Nanobody variants against a Mesorhizobium carrier domain

A glutamate on a helix was the landmark of this site, with two aspartates close by and a nonpolar patch alongside. The target was a carrier domain-containing protein from an unclassified Mesorhizobium, and the binder was a nanobody (VHH). However plausible they seem, the structures and binding effects described here were all computed rather than measured.

Target sequence: MTLLEIEQLVLKTLNALVAEKVEVSMTTRMRDLGLDSLDYNELATAIESRLGWFVDDYKLWQYESVRHVADAVASQELRTAEPPAVRQVLE

Starting nanobody: QWQLVESGGGLVQAGGSLRLSCTASGFSGGLKTMGWYRQTAGNEREWVAFILGKGFPFYADSVKGRFTISRDNAKNTVYLQMNSLKPEDTAVYYCAARGWGASYYSWGQGTPVTVSS

Modelled complex:
Amino acid sequence: MTLLEIEQLVLKTLNALVAEKVEVSMTTRMRDLGLDSLDYNELATAIESRLGWFVDDYKLWQYESVRHVADAVASQELRTAEPPAVRQVLE
Amino acid sequence: QWQLVESGGGLVQAGGSLRLSCTASGFSGGLKTMGWYRQTAGNEREWVAFILGKGFPFYADSVKGRFTISRDNAKNTVYLQMNSLKPEDTAVYYCAARGWGASYYSWGQGTPVTVSS
């Protein structure tokens, strides 16, 4: 996927995770999105579904802005060998 | 506490189709995330498909191109259309959902699906 396609994937996913009144742009701070741990798991899962590699969702918590997340996806910095099924058993 | 009621499971031959439904009730806000997990005997539940509140679906690799998730927000219902079924799809299928503001999933009772070879 191109950088632009990755940016669109991240924005579309975040727009689906945030409350209706929350605006999401590339400059938006992740902490301003009101995301909980399940939101981050769902974000990681959506990225994995489109890119075909596993995402370290603990690293997602560390990025300050939407831009930083998109760049980390594009560089595969978030890539991990751990399968998503291990952390998908949520009770 | 949300109540989730699944339906549509059953016995079908390989190559066949089934449509699962799950209706959520007992909540004061809108549904944020709805989805499906499945579980075979002796194994952990595995994720199958999710659909986010604004209609953005995504799937596990094992079901891509064969399964389609959709939702009807007016009915608080999620559907899983399962086509080209394989014996490996045999499992109990669980609906999962959460509302806005919830940091946990609510689960249905499960609906069994058996795909015979």

Residues are numbered sequentially along each chain, not by an antibody scheme. In the starting model that glutamate, target E42, met binder T33 in CDR1, F50 in CDR2, and R98 and Y105 in CDR3. The aspartates were target D36 and D39, and the nonpolar patch ran from target A16 to A19. Each candidate was made from the current lead and compared with it, beginning with the starting nanobody.

1. L52N/K54L altered CDR2, where L52 lay against target A16 and L17, and K54 touched target N15 and A16 and hydrogen-bonded to the N15 backbone. Predicted binding was far weaker, and the lead stayed. No reliable pose emerged. A polar asparagine may have been a poor substitute for leucine on the nonpolar patch, but the lysine was lost at the same time.

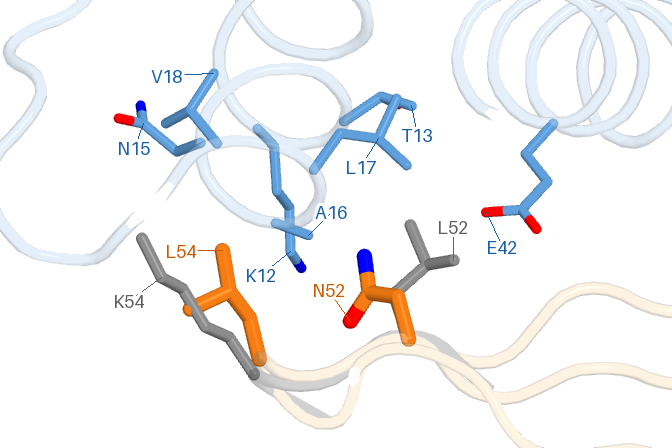
L52N/K54L laid onto the earlier pose near target N15, A16 and L17, with old side chains gray, new ones orange and target residues blue. In every panel, a dashed line is a polar contact in that particular model; the text counts only contacts that most of the models share.

2. K54R/F56L replaced the same lysine along with F56, which rested on target K12 and T13. The score was essentially level, and neither mutation was kept. R54 preserved the hydrogen bond to the target N15 backbone and reached E20, while L56 touched target K12 and A16. Each position retained its character, one basic and one nonpolar, which probably explains the tolerance.

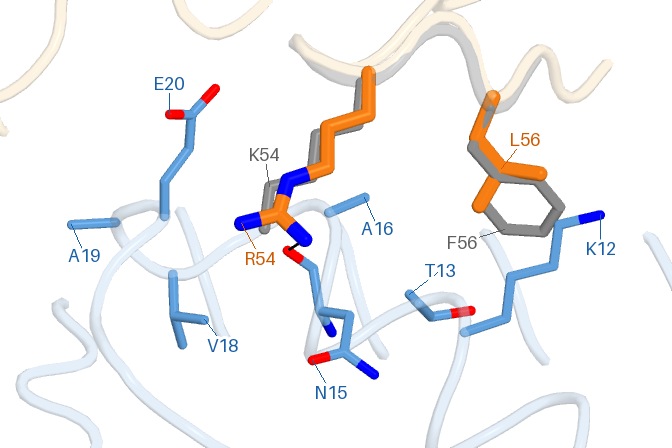
K54R/F56L with target K12, T13, N15, A16 and E20.

3. K54S/W100R shortened the lysine beside target N15 and A16 and replaced the CDR3 tryptophan covering target L17, V18 and A19. This candidate was inferior by the score and was dropped. S54 only grazed target A16, R100 sat near the like charge of target K21, and binder L52 lost its contact with target L17. Reduced nonpolar burial and charge repulsion could both have contributed.

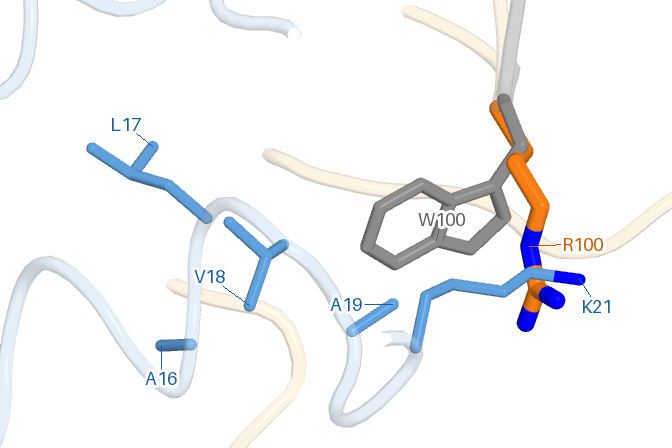
W100R beside target L17, V18, A19 and K21.

4. In Y59V/S103P, the CDR2 tyrosine had used its backbone to hydrogen-bond to target S49, and the CDR3 serine had only brushed target D36 and L38. Predicted binding hardly moved, so the lead was retained. V59 made the same bond and P103 remained marginal, although binder F50 came away from target E42. A main-chain bond needs no particular side chain, which may be why valine was accommodated.

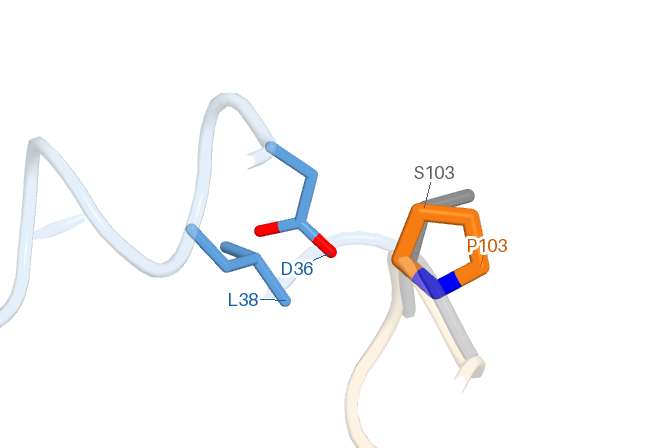
S103P near target D36 and L38.

5. F56L/Y105Q exchanged two aromatic residues: F56, on target K12 and T13, and Y105, which leaned on target L38 and hydrogen-bonded to E42. The candidate was expected to be a stronger binder and became the current lead. L56 kept target K12, and Q105 contacted target L38 and V89 without the bond to E42. The new reach to V89 may have helped, but the contacts did not clearly account for the gain.

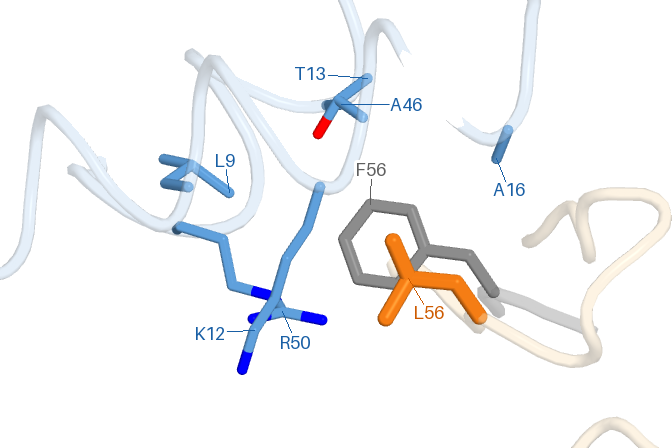
F56L among target K12, T13 and A16.

6. W100K/Q105M changed two CDR3 residues, the tryptophan over target L17, V18 and A19 and the glutamine against target L38 and V89. It was far inferior by the score and was set aside. The complex could not be modelled with confidence. As with arginine in candidate 3, a flexible, charged chain at position 100 probably could not replace a broad ring on nonpolar surface, though methionine may have added to the cost.

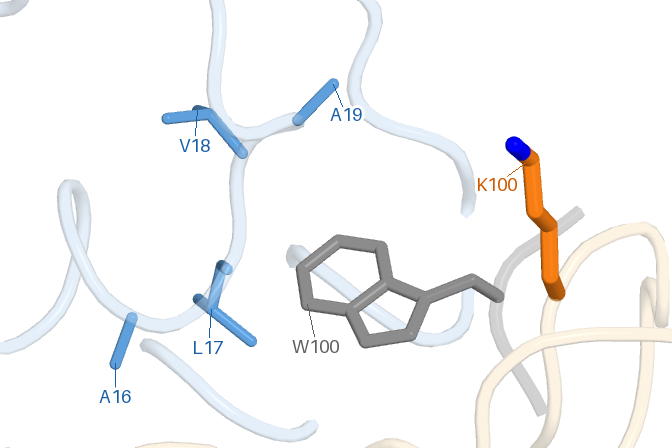
W100K laid onto the earlier pose, next to target L17, V18 and A19.

7. L52I/W100R involved L52, which in the current lead touched target T13, A16 and L17, and again the tryptophan on target L17 to A19. A much weaker binder was predicted, and the lead stood. There was no trustworthy pose to inspect. All three candidates that put a positive charge in place of W100 had fared poorly, suggesting a need for the ring, although each carried a second mutation.

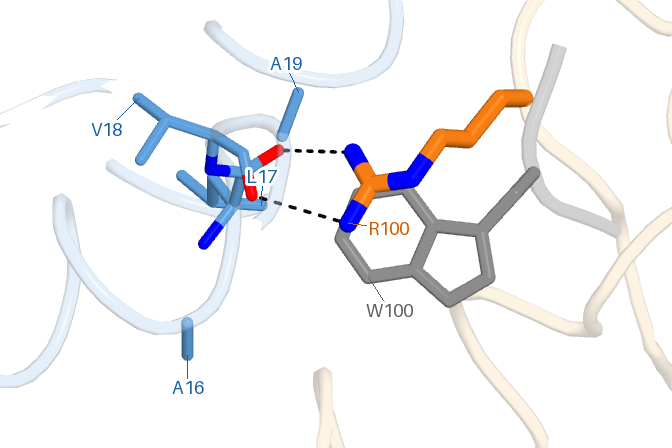
W100R with target A16, L17, V18 and A19.

8. Y104A/Q105M altered neighbours in CDR3: Y104 had skimmed target L38, and Q105 had lain against target L38 and V89. Predicted binding was weaker, and both mutations were discarded. A104 made only faint contacts, M105 held target L38 but not V89, and binder K64 no longer rested on target S49. The thinner packing may have mattered, or the tyrosine may have supported the shape of the loop.

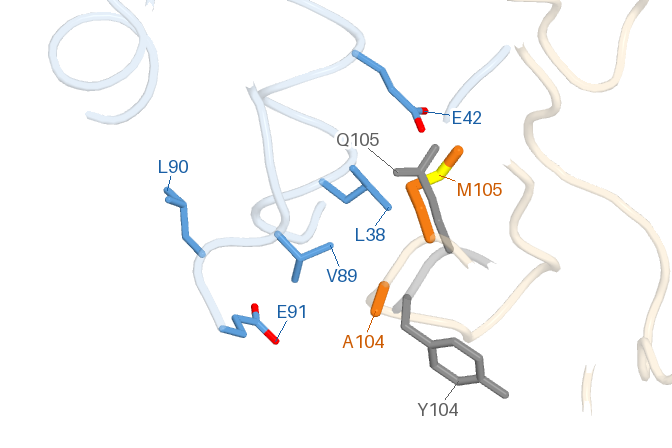
Y104A/Q105M near target L38, E42 and V89.

9. R98N/Y104H paired another change to that peripheral tyrosine with one to R98, which formed salt bridges with target D36, D39 and E42 and lay along L38. The score placed this candidate far below the current lead, which was kept. Its binding geometry was uncertain. Asparagine is short and neutral, so it would be unlikely to span the acidic cluster or offset its charge; the histidine's share could not be separated.

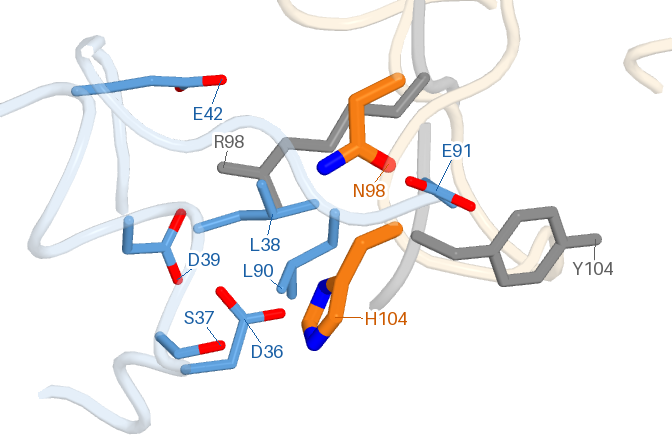
R98N/Y104H laid onto the earlier pose, with target D36, L38, D39 and E42.

10. R98K/A102Y put lysine in place of the arginine at the target's acidic cluster and enlarged A102, a CDR3 residue just within reach of target D36. Predicted binding was much weaker, and the pair was not carried forward. K98 still bridged target D36 and D39 and touched L38, but it missed E42, while Y102 added no firm contact. Binder P57 also lost its backbone bond to target R50, and binder K64 its packing on target S49. Charge alone seemed insufficient, perhaps because arginine's wide guanidinium group can engage more carboxylates at once.

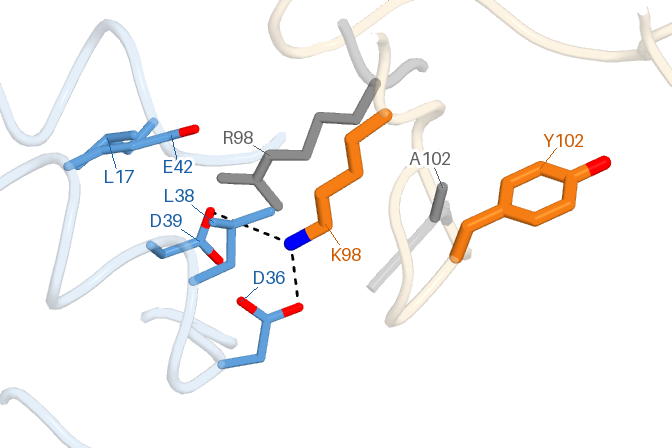
R98K/A102Y facing target D36, D39 and E42.

11. Y59L/R98K replaced the tyrosine whose backbone bonded to target S49 and the arginine linking target D36, D39 and E42. This candidate was expected to be a far weaker binder, leaving the lead unchanged. It could not be placed reliably on the target. Since valine had been tolerated at position 59, and both lysine-98 candidates fell sharply, R98K was the likelier cause.

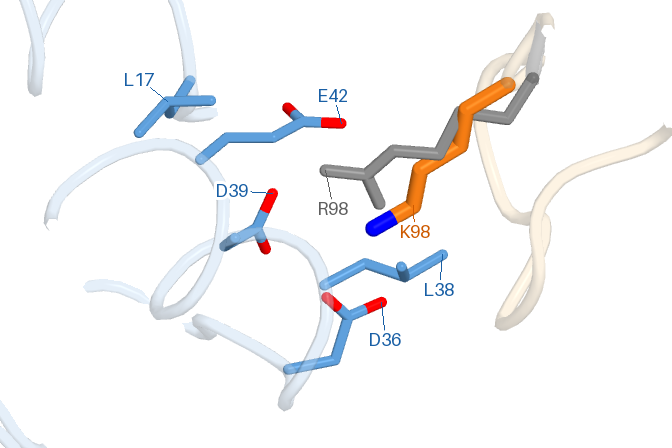
R98K laid onto the earlier pose, beside target D36, D39 and E42.

12. L56V/P57Y changed adjacent CDR2 residues, L56 on target K12 and P57 with its backbone hydrogen bond to target R50. By the score it was greatly inferior, and it went no further. No dependable structure showed the new contacts. Proline restricts the backbone and valine branches close to it, so either mutation might have reshaped this stretch of CDR2.

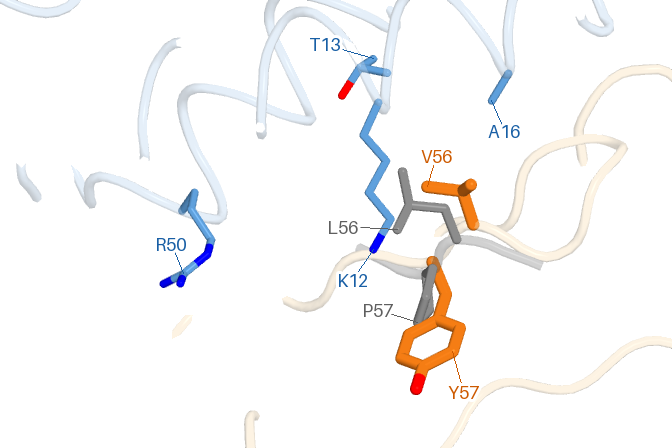
L56V/P57Y near target K12 and R50.

13. F50H/S103V replaced F50, then seated on target E42, T45 and A46, and S103, which lightly touched target D36, L38 and L90. Predicted binding fell steeply, and the lead remained. The model gave no firm placement. A smaller, more polar histidine may have covered the target helix less well, although valine could also have disturbed CDR3.

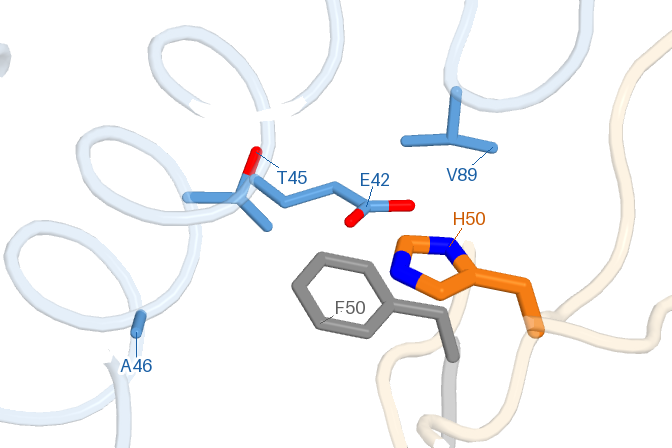
F50H against target E42, T45 and A46.

14. L52I/Q105Y swapped the leucine on target T13, A16 and L17 for its isomer, and returned tyrosine to the position where glutamine met target L38 and V89. The candidate was superior by the score and took over as the current lead. I52 touched target A16 and L17, while Y105 kept target L38 and restored the hydrogen bond to E42. Binder S103 gained a bond to target D36, whereas binder K54 lost its bond to target N15 and its contact with A16. Added hydrogen bonding to the acidic cluster was a plausible benefit, but candidate 5 had improved while giving up Y105, so tyrosine could not simply be ranked above glutamine. The result also pointed to W100R as the main liability in candidate 7.

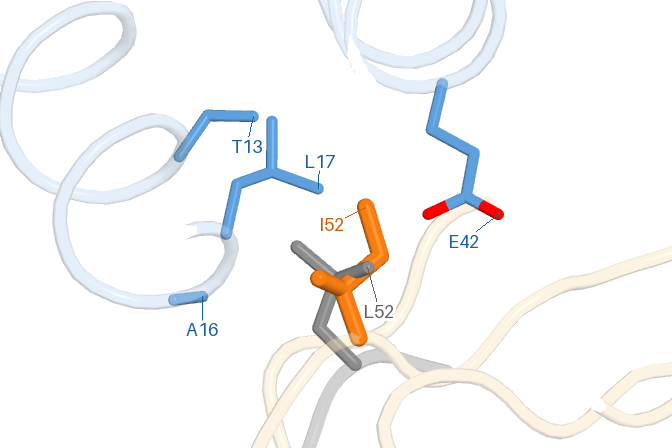
L52I with target T13, A16, L17 and E42.

15. Y59E/R98Y placed an acid where the backbone bonded to target S49 and an aromatic ring where arginine bridged target D36, D39 and E42. The prediction was for far weaker binding, so neither was adopted. E59 kept the backbone bond. Y98 lay against target L38 and E42 and hydrogen-bonded to D39, but the salt bridges were gone. So were the bonds from binder T33 to target E42 and binder S103 to target D36. Filling this space with a neutral group apparently did not make up for the missing charge.

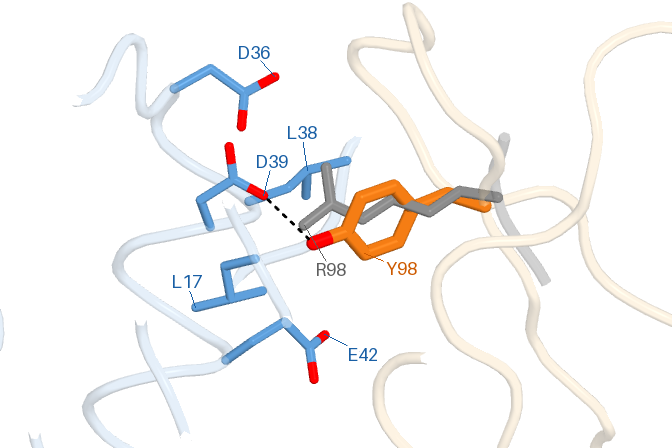
R98Y among target D36, L38, D39 and E42.

16. K54Y/A102N replaced K54, which by then formed a salt bridge with target E20, and A102, at the fringe of target D36 and L38. It was inferior by the score, and the lead held. Y54 found no stable partner, and N102 scarcely reached target D36. Binder L56 picked up target T13, but binder W47 and K64 no longer packed against target S49. Together with candidates 1 to 3, this suggested a preference for a long basic residue at position 54, though none tested it alone.

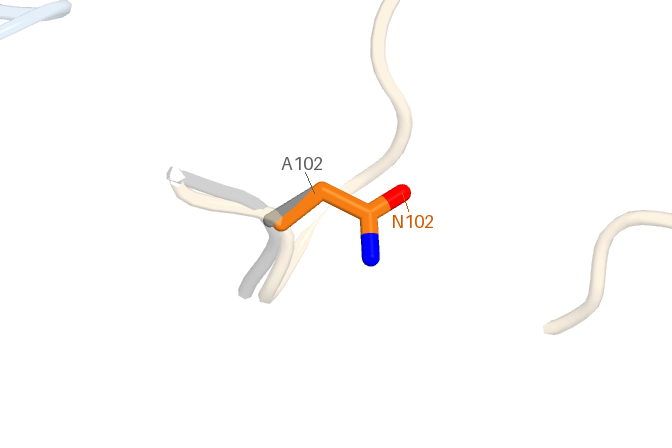
A102N, with no target residue close enough to be drawn.

17. F58V/Y105F shrank a CDR2 ring that spanned target L9, A46, S49 and R50, and removed the hydroxyl through which Y105, lying on target L38, bonded to E42. A weaker binder was expected, and the candidate was passed over. V58 reached only target A46 and S49, and F105 only target L38. Binder W47 and F50 also lost packing on that helix. New hydrogen bonds from binder K54 to target N15 and A16, and a contact from binder I52 to target E42, evidently did not compensate.

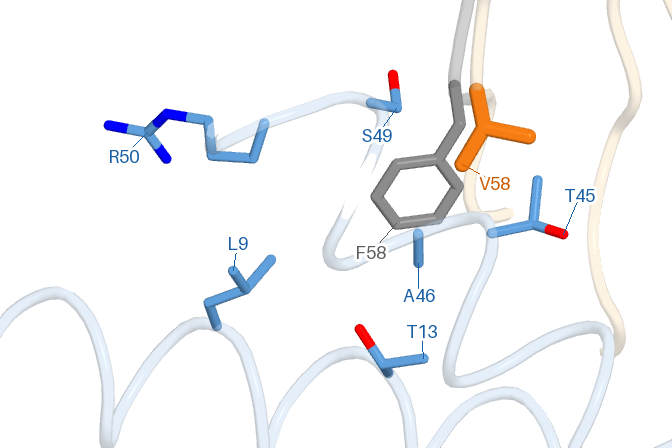
F58V near target L9, A46, S49 and R50.

18. I52L/G55D restored leucine where isoleucine met target A16 and L17, and replaced a CDR2 glycine that had no lasting target contact. Predicted binding was stronger, making this the current lead. L52 now touched target L17 and E42, and binder Y105 gained target V89. Binder S103 traded its hydrogen bond to target D36 for packing, and binder K64 lost its packing on target S49. D55 made no steady contact either, so any effect it had was presumably indirect, through loop shape or overall charge. The contacts left the gain largely unexplained.

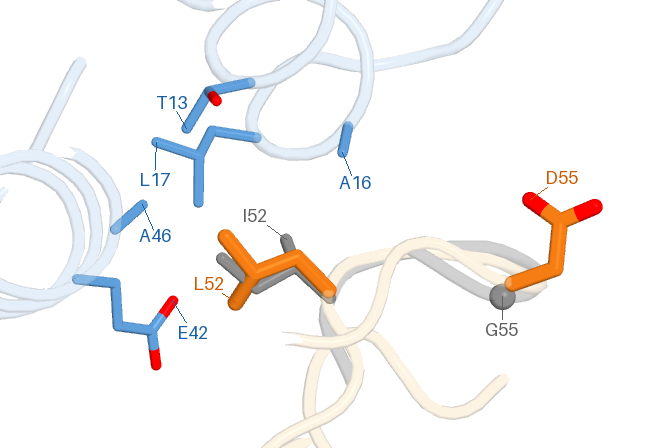
I52L/G55D with target A16, L17 and E42.

19. F50Y/F58P changed two CDR2 phenylalanines, F50 on target E42 and T45, and F58 on target L9, A46, S49 and R50. The candidate was far inferior by the score and was not kept. Y50 retained the old contacts and added a hydrogen bond to target N41, but P58 touched only target A46. The backbone bond from binder P57 to target R50 disappeared, as did the contacts of binder W47 with target S49 and binder Y105 with target V89. Proline seemed the likelier problem, since it both removed a ring and constrained the backbone.

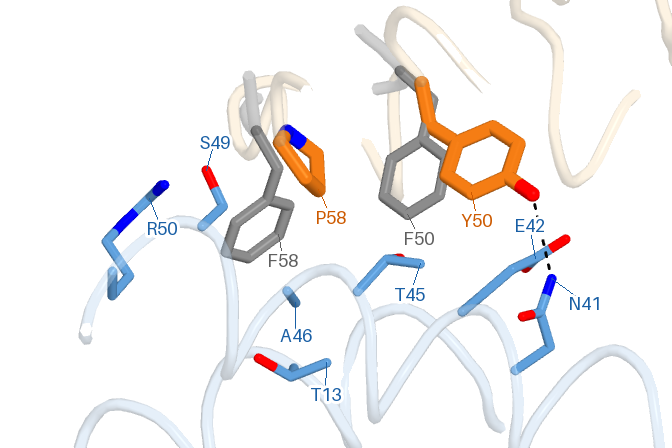
F50Y/F58P along target N41, E42, T45, A46, S49 and R50.

The best design overall was candidate 18: QWQLVESGGGLVQAGGSLRLSCTASGFSGGLKTMGWYRQTAGNEREWVAFILGKDLPFYADSVKGRFTISRDNAKNTVYLQMNSLKPEDTAVYYCAARGWGASYYSWGQGTPVTVSS

It was predicted to bind far more strongly than the starting nanobody, and its interface was modelled with confidence. Positions 52 and 105 had returned to their original residues, leaving G55D/F56L as the only difference. Neither mutation was tested alone, and their direct contacts did not explain so large a gain.

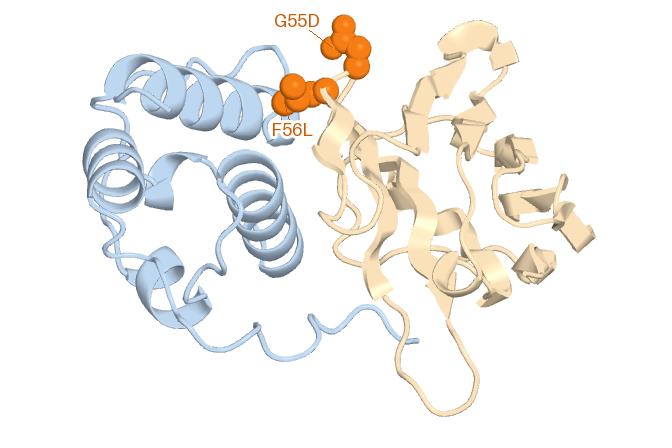
The whole final complex, with the target pale blue, the binder pale orange and the side chains of G55D/F56L as orange spheres.

Taken together, the predictions favored arginine at binder position 98 to engage target D36, D39 and E42, and tryptophan at 100 to cover target L17, V18 and A19. In CDR2 they favored phenylalanines at 50 and 58 against the target helix, leucine or isoleucine at 52, and lysine or arginine at 54. The best design combined these with D55, L56 and backbone bonds from binder P57 and Y59 to target R50 and S49. Tyrosine and glutamine both served at binder position 105, whereas methionine and phenylalanine appeared only in inferior candidates. Binder K32 and T33 also met the acidic cluster but were never varied. With the caution that every mutation came in a pair, the predictions argued against replacing R98 even with lysine, putting a positive charge at 100, making 50 or 52 markedly more polar, and giving up the proline at 57 or the ring at 58.